Reshaping a nanobody against a plant lipid-transfer protein

Our target is the non-specific lipid-transfer protein AP10-like from Myrtoideae: MGSTTSNRQLAAKVLFFLIIMFMSSNPANSITCQDALKVILPCGPFALGTVPPPPSAACCSGAHTLASMADSTEARRTLCQCYKDIPPSVGIKPERVQQIPQYCKVDVTIPTDPHVDCSSIP

Our binder is a nanobody that starts as: EVQLVESGGGTVQPGGSLRLSCEVSGTILPENLGGWDRQAPGKQRELVATITSDGSTYYADSVKGRFAISRDKDKNTVYLEMNNLKPEDTAVYYCDVLSIPSSSFGLSRSWGQGTQVTVSS

Backbone model:
């Protein structure tokens, strides 16, 4: 007995479920270097050494978002390669980049070896 | 390609004000980190101010309280408002932009050709 109420609630739940499934399947499958760099760009002044510690709140927010994007082996390998591909002429200081997880309380390990093979990252 | 056009420099008396502009073009992405450096005659280039995409700012101690950096995202322009100018502020001022090229070649850093600021009585 509850068919009438059930039908309207079921239709709303199905529509809501379809919306959630649609949104989830679109953003979760692609990681690009552009997306990663946009997220972490607020860390730029800290990573360049042009501002003193600590990193900004925006930098730390980006670091947390970037960590959540690194949820698969392929994503982590892509992010490794994105970092390696930053031209030396930009002036990123590796020692500053390695401090970001500690300051921002993000549980990640950033490779210290510039010759690391990103395809070997688990 | 990212292109930077600085303007607004000139000669002013001590205590005067100037507003520098840096129009950024050629980037397909609106996300960038803007900044201003300066180089006085016979001195090393030094950071003056930076502004992040979220509006957070940093200033060198020598200009803090007198200079204000801002940006207009719609015009893709970074501004430096300089107040209470002193002779030691005399320098060539360079716009300094960190940007993400649309080609996915990673991170790019660009400087403009510079605009002269002269503070003299």
């Amino acid at each position: 007995m509850g068919s009438t109420t059930s039908n309207r609630q079921l239709a709303a739940k199905v529509l809501f479920f379809l919306i959630i499934m649609f949104m989830s399947s679109n953003p979760a499958n692609s990681i690009t270097c552009q997306d990663a760099l946009k997220v972490i760009l607020p860390c730029g002044p800290f990573a360049l050494g042009t501002v003193p510690p600590p990193p900004s709140a925006a930098c730390c927010s980006g670091a947390h978002t970037l960590a959540s994007m690194a949820d698969s082996t392929e994503a982590r390998r892509t992010l490794c390669q994105c970092y390696k591909d930053i031209p030396p002429s930009v002036g990123i200081k590796p020692e500053r980049v390695q401090q970001i997880p500690q300051y921002c309380k993000v549980d990640v390990t950033i490779p210290t070896d510039p010759h690391v093979d990103c395809s070997s990252i688990p | 390609e990212v292109q930077l056009v600085e303007s607004g420099g000139g000669t002013v008396q001590p205590g005067g004000s100037l507003r520098l502009s840096c129009e950024v073009s050629g980037t397909i992405l609106p996300e960038n980190l803007g900044g201003w450096d300066r180089q006085a005659p016979g001195k090393q280039r030094e950071l003056v101010a930076t502004i992040t995409s979220d509006g957070s700012t940093y200033y060198a101690d020598s200009v803090k309280g007198r200079f204000a950096i801002s940006r207009d995202k719609d015009k893709n322009t970074v501004y430096l408002e300089m107040n209470n100018l002193k002779p030691e502020d005399t320098a060539v001022y360079y716009c300094d932009v960190l940007s993400i090229p649309s080609s996915s070649f990673g991170l790019s850093r660009s400087w403009g050709q510079g605009t002269q600021v002269t503070v003299s009585s």

Residues are numbered sequentially along each chain, not by an antibody scheme. Every structure and outcome here is a computer prediction about the binding interface, and none is a measurement.

The site is a largely nonpolar patch of helices and loops, running from target Gln34 to Ser56 and taking in a second stretch around Ile86 and Val90. The nanobody meets it with its framework and its three binding loops, CDR1, CDR2 and CDR3. Each trial makes replacements in the running best, initially the starting design.

Trial 1 makes Thr52Val and Asp54Ser in CDR2. Thr52 grazes target Pro42 and Pro45, and Asp54 grazes target Ala58. Predicted affinity falls sharply, and the variant has no reliable placement. Such light contacts hardly explain this, though the polar groups might support the loop's shape.

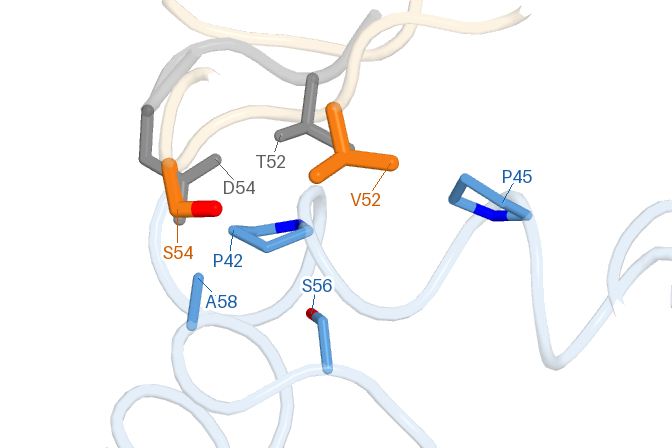
Thr52Val and Asp54Ser are overlaid on the earlier pose near target Pro42, Pro45 and Ala58, with old side chains gray, new ones orange and target residues blue. In every panel, a dashed line is a polar contact in that particular model; the text follows the consensus of the predictions, so the two can differ.

Trial 2 moves to CDR3 with Leu98Pro and Leu107Ile. Leu98 rests against target Leu41 and Gly44, and Leu107 against target Ile86 and Val90. The pair is expected to hurt badly, and no dependable complex emerges. Proline may distort the base of the loop, and isoleucine's different branching may also fit poorly.

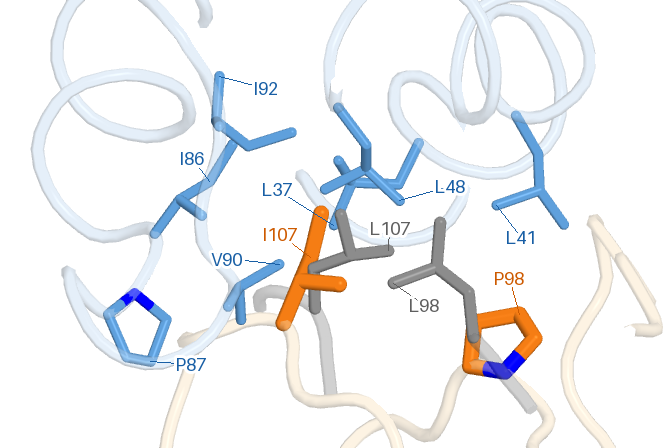
Leu98Pro and Leu107Ile are overlaid on the earlier pose beside target Leu41, Ile86 and Val90.

Trial 3 makes Asp54Met and Tyr58Arg in CDR2. Asp54 brushes target Ala58, while Tyr58 lies against target Val51 and Pro52. Predicted affinity falls. Met54 finds no lasting partner, Arg58 only skims target Ser56, and binder Leu107 loses target Val90. A flexible, charged side chain probably covers that valine and proline less well than a ring does.

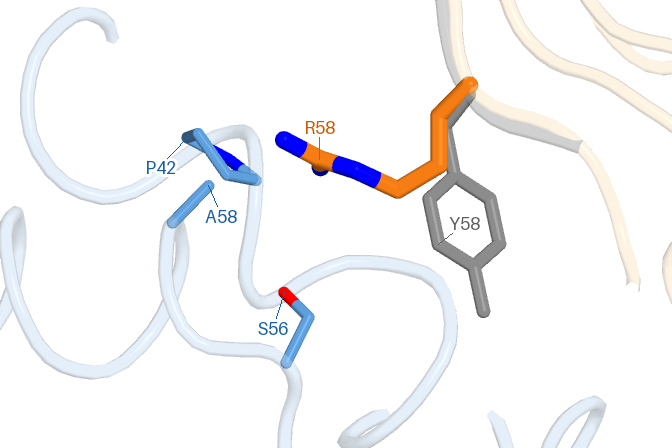
Tyr58Arg is shown near target Pro42, Ser56 and Ala58, with the old binder overlaid on the new pose.

Trial 4 pairs Leu98Phe with Pro101Asp in CDR3. Leu98 meets target Leu41 and Gly44, and Pro101 just reaches target Gln34. The result is a large fall in predicted affinity, with the binding position left uncertain. The phenyl ring may be too bulky against the helix, or the aspartate may unsettle the loop.

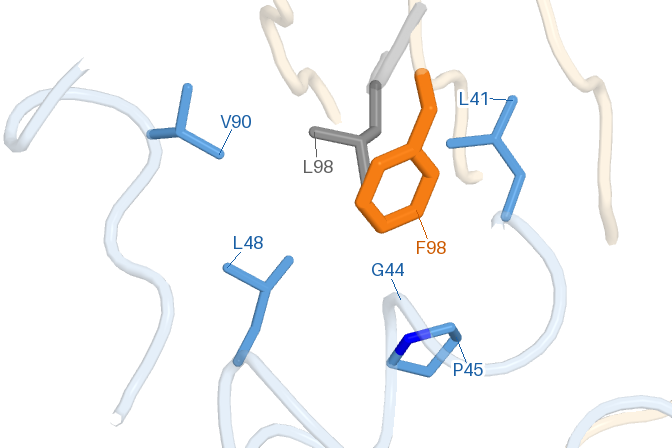
Leu98Phe is shown with target Leu41, Gly44, Pro45 and Leu48.

Trial 5 combines Leu33Phe in CDR1 with Ile100Thr in CDR3. Leu33 sits on target Pro45, and Ile100 spans target Gln34, Leu37 and Lys38. These replacements are expected to hurt. Phe33 keeps the proline contact, but Thr100 holds only target Leu37. That suggests a smaller, more polar side chain covers this helix less well, although the ring at 33 could share the blame.

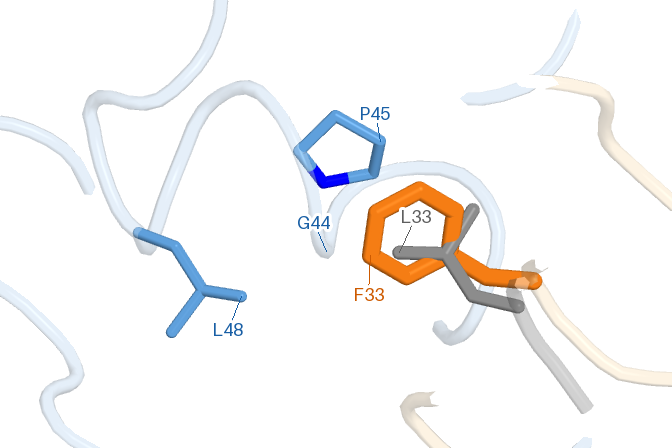
Leu33Phe is shown beside target Gly44, Pro45 and Leu48.

Trial 6, still on the starting design, makes Gly34Met in CDR1 and Pro101Leu in CDR3. Binder Gly34 has no consistent contact, and Pro101 grazes target Gln34. Predicted affinity rises, and both replacements enter the running best. Neither new side chain steadily engages the target, but binder Leu29 now meets target Gln34. The benefit is probably indirect, since replacing glycine and proline changes which shapes a backbone prefers.

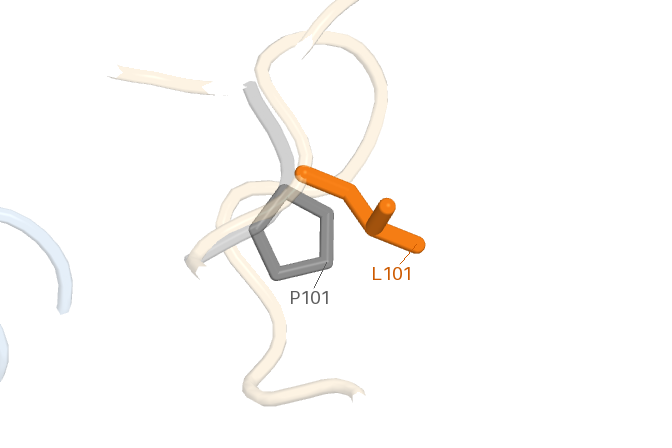
Pro101Leu is shown with no target residue near enough to draw.

Trial 7 makes Asn32Lys and Leu33Phe in CDR1, plus Leu107Asn in CDR3. Asn32 skims target Leu41, Leu33 covers target Gly44 and Pro45, and Leu107 nestles among target Leu37, Ile86 and Val90. Predicted affinity drops steeply, and the nanobody cannot be placed with confidence. Polar asparagine seems a poor match for that greasy cluster, but its effect cannot be separated from the others.

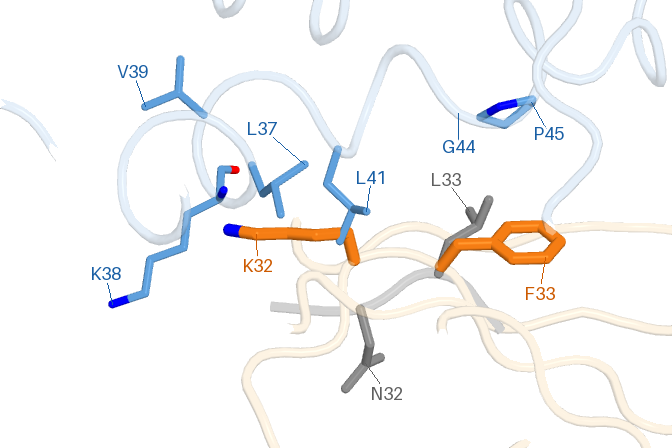
Asn32Lys and Leu33Phe are overlaid on the earlier pose near target Leu41, Gly44 and Pro45.

Trial 8 brings Asp54Asn in CDR2, with Ile100Tyr and Leu107Phe in CDR3. Asp54 brushes target Ala58, Ile100 contacts target Leu37 and Lys38, and Leu107 contacts target Leu37, Ile86 and Val90. This set is expected to hurt greatly, and its contacts are too uncertain to read. Both CDR3 positions border the same target leucine, so aromatic rings there may crowd the interface.

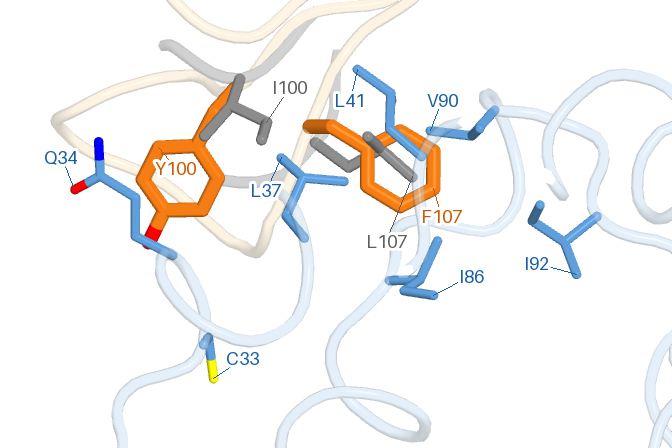
Ile100Tyr and Leu107Phe are shown with target Gln34, Leu37, Ile86 and Val90.

Trial 9 makes Glu31Asp in CDR1, with Ile100Val and Leu101Tyr in CDR3. Glu31 leans on target Lys38, Ile100 on target Leu37 and Lys38, and Leu101 has no regular partner. The combination is expected to help, and it becomes the running best. Asp31 forms a salt bridge with target Lys38, Val100 fits against target Gln34, Leu37 and Leu41, and Tyr101 grazes that glutamine. Framework Leu47 gains contact with target Pro45 and a backbone-to-backbone hydrogen bond with target Thr50. Meanwhile, binder Leu29 and Phe105 lose their packing against target Gln34, and Leu107 leaves target Leu37. Shorter side chains at 31 and 100 may align the charges and let the nanobody seat better.

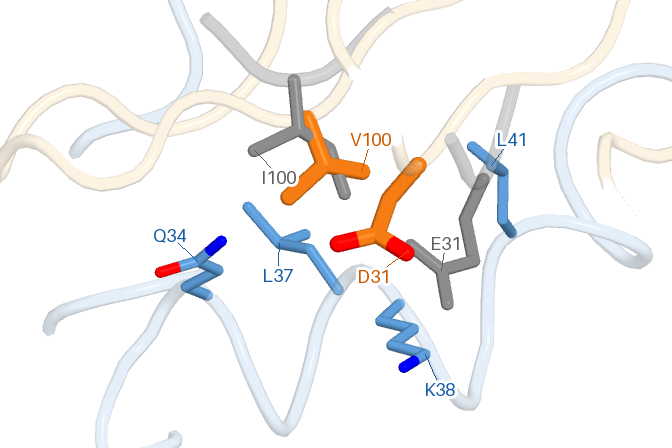
Glu31Asp and Ile100Val are shown with target Gln34, Leu37, Lys38 and Leu41.

Trial 10 makes Val100Leu and Arg109Phe in CDR3. Val100 touches target Gln34, Leu37 and Leu41, and Arg109 lies along target Leu48. Predicted affinity falls a long way, leaving no trustworthy arrangement. Leucine may be the wrong shape for the valine's space, and a rigid ring may not substitute for arginine's flexible stem and charged tip.

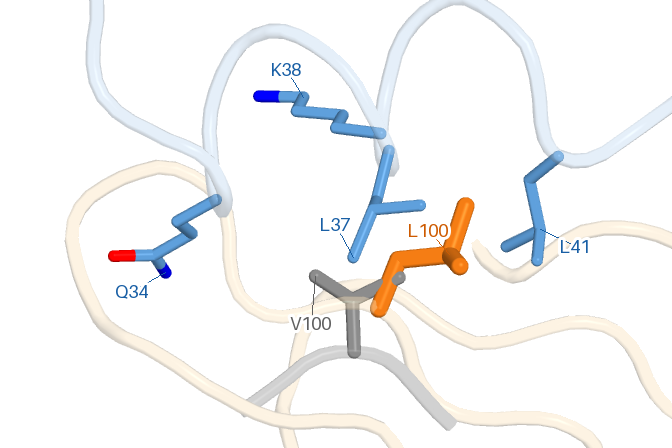
Val100Leu is overlaid on the earlier pose beside target Gln34, Leu37 and Leu41.

Trial 11 pairs Leu29Ser in CDR1 with Phe105Gly in CDR3. Leu29 now has no stable contact, and Phe105 lightly touches target Asp85 and Pro87. Predicted affinity rises, so the running best takes both. Ser29 stays unengaged, Gly105 skims target Asp85, Ile86 and Pro87, and binder Leu98 gains target Leu48. Shedding bulk that does little at the interface may let CDR3 settle more snugly.

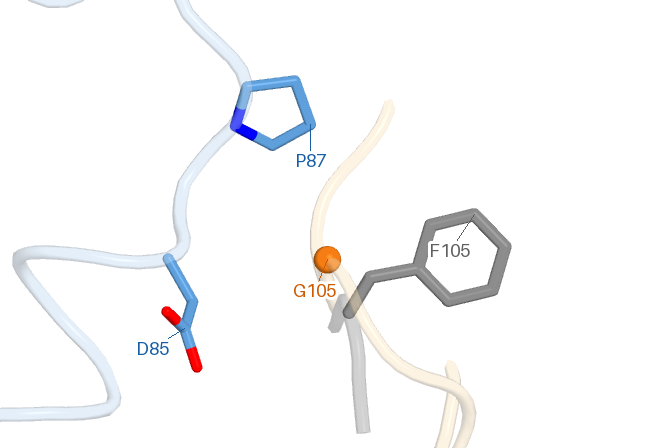
Phe105Gly is shown near target Asp85 and Pro87.

Trial 12 makes Leu33Ile in CDR1 and Tyr58Gly in CDR2. At this point Leu33 rests on target Leu41 and Pro45, and Tyr58 on target Ser56. The change is expected to hurt. The nanobody shifts, with Ile33 meeting target Leu41 and Gly44, and Gly58 grazing target Thr50 and Val51. Framework Leu47 trades target Pro45 and Val51 for Leu48 and loses its backbone hydrogen bond, while the binder's own Thr50 contacts and hydrogen-bonds to target Thr50. The new contacts apparently fail to repay what the framework loses.

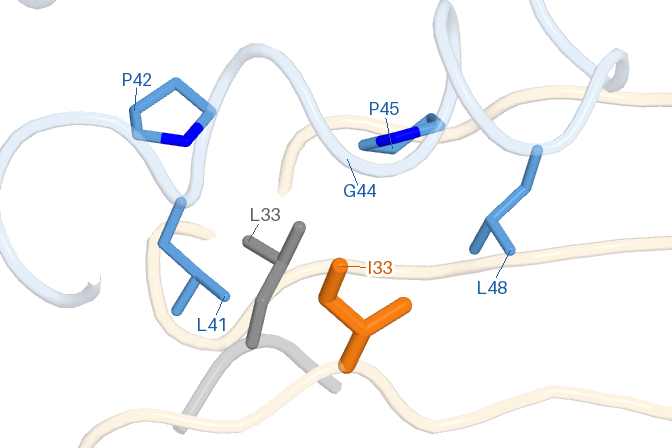
Leu33Ile is shown with target Leu41, Gly44 and Pro45.

Trial 13 makes Leu98Ala and Ser102Gly in CDR3. Leu98 covers target Leu41, Gly44 and Leu48, and Ser102 brushes target Gln34. Predicted affinity plunges, and no clear binding position remains. Target Gly44 has no side chain, which probably leaves a hollow between the leucines that alanine is too short to fill. The new glycine may also loosen the loop.

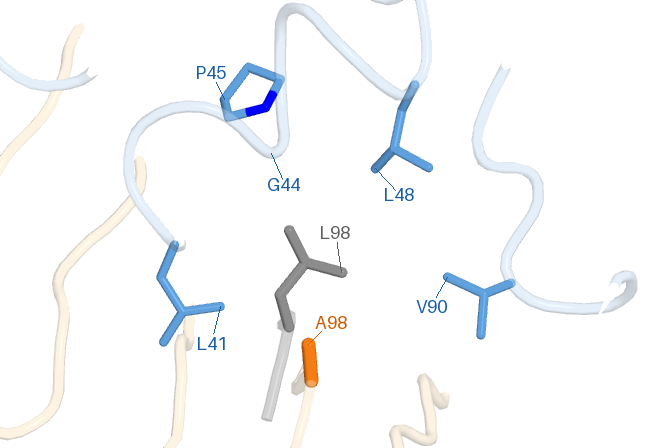
Leu98Ala is shown beside target Leu41, Gly44 and Leu48.

Trial 14 combines Leu98Lys and Val100Ser in CDR3. Leu98 occupies that same patch around target Gly44, and Val100 adjoins target Gln34, Leu37 and Leu41. Together they are expected to hurt severely, with no convincing complex. Burying a charge and a hydroxyl against leucines would likely cost them their contact with water and return little.

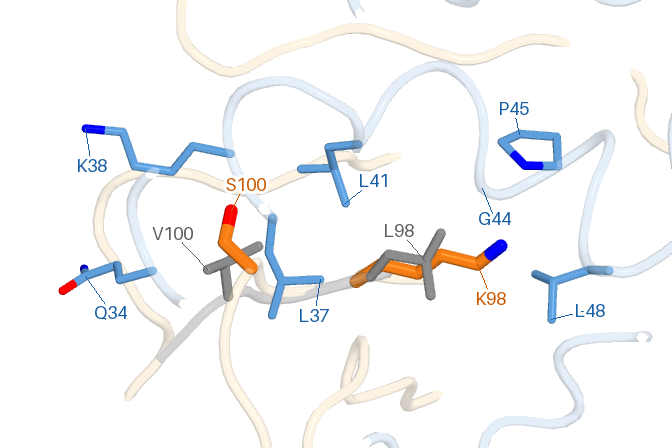
Leu98Lys and Val100Ser are overlaid on the earlier pose near target Leu37, Leu41 and Leu48.

Trial 15 makes Asp31Ser in CDR1 and Arg109Ala in CDR3. Asp31 has its salt bridge to target Lys38 and a hydrogen bond to target Gln34, while Arg109 flanks target Leu48. A steep fall in predicted affinity follows, and the placement is unreliable. Serine cannot supply the charge and alanine has little reach, so either loss could be responsible.

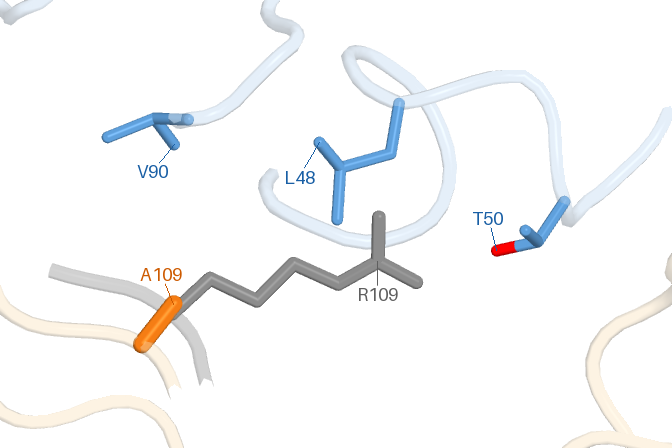
Arg109Ala is overlaid on the earlier pose beside target Leu48, Thr50 and Val90.

Trial 16 makes Asp31Gly in CDR1, with Leu98Ser and Val100Leu in CDR3. Asp31 engages target Gln34 and Lys38, Leu98 target Leu41, Gly44 and Leu48, and Val100 target Gln34, Leu37 and Leu41. Predicted affinity falls heavily, and the model offers no secure fit. Losing both the charge pairing and the nonpolar cover at 98 is a plausible cause, and leucine at 100 may add strain.

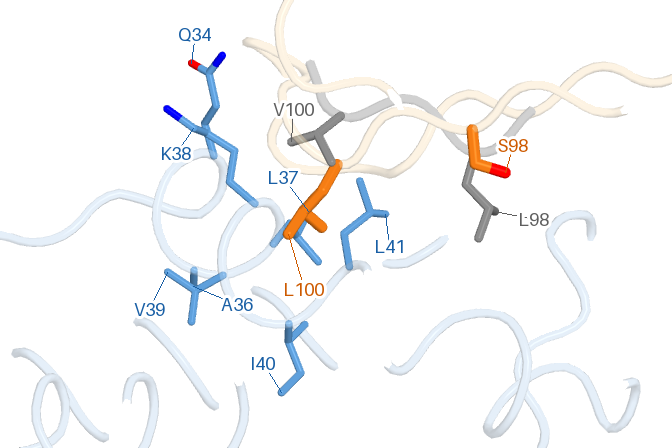
Leu98Ser and Val100Leu are overlaid on the earlier pose near target Gln34, Leu37, Lys38 and Leu41.

The overall best is the design from trial 11, with predicted affinity far above the start. It carries Leu29Ser, Glu31Asp, Gly34Met, Ile100Val, Pro101Tyr (by way of leucine) and Phe105Gly.

Its sequence is: EVQLVESGGGTVQPGGSLRLSCEVSGTISPDNLMGWDRQAPGKQRELVATITSDGSTYYADSVKGRFAISRDKDKNTVYLEMNNLKPEDTAVYYCDVLSVYSSSGGLSRSWGQGTQVTVSS

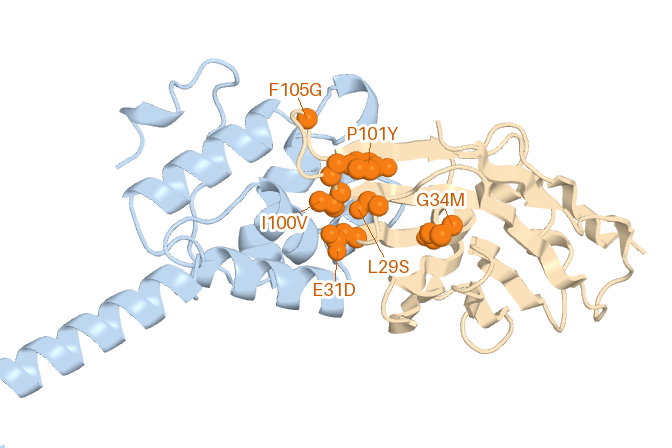
The whole final complex is shown with the target pale blue, the binder pale orange and the side chains that differ from the start as orange spheres.

So what does this target want? Replacements always come in groups here, so each preference is an inference. The predictions favor a core of medium-sized aliphatic side chains: binder Leu98 over target Leu41, Gly44 and Leu48, Val100 against target Leu37 and Leu41, Leu33 on target Leu41 and Pro45, and Leu107 against target Ile86 and Val90. Around that core, they favor a short acid at binder position 31 for target Lys38, tyrosine at 58, a long arginine at 109 beside target Leu48, and framework Leu47 bonded through its backbone to target Thr50.

On the binder, they argue against aromatic rings or polar groups in the core, against shrinking Leu98, and against assuming that leucine and isoleucine are interchangeable. They leave more room at the lightly engaged positions 29, 34, 101 and 105, although that freedom does not appear to extend to changing Thr52 and Asp54 together.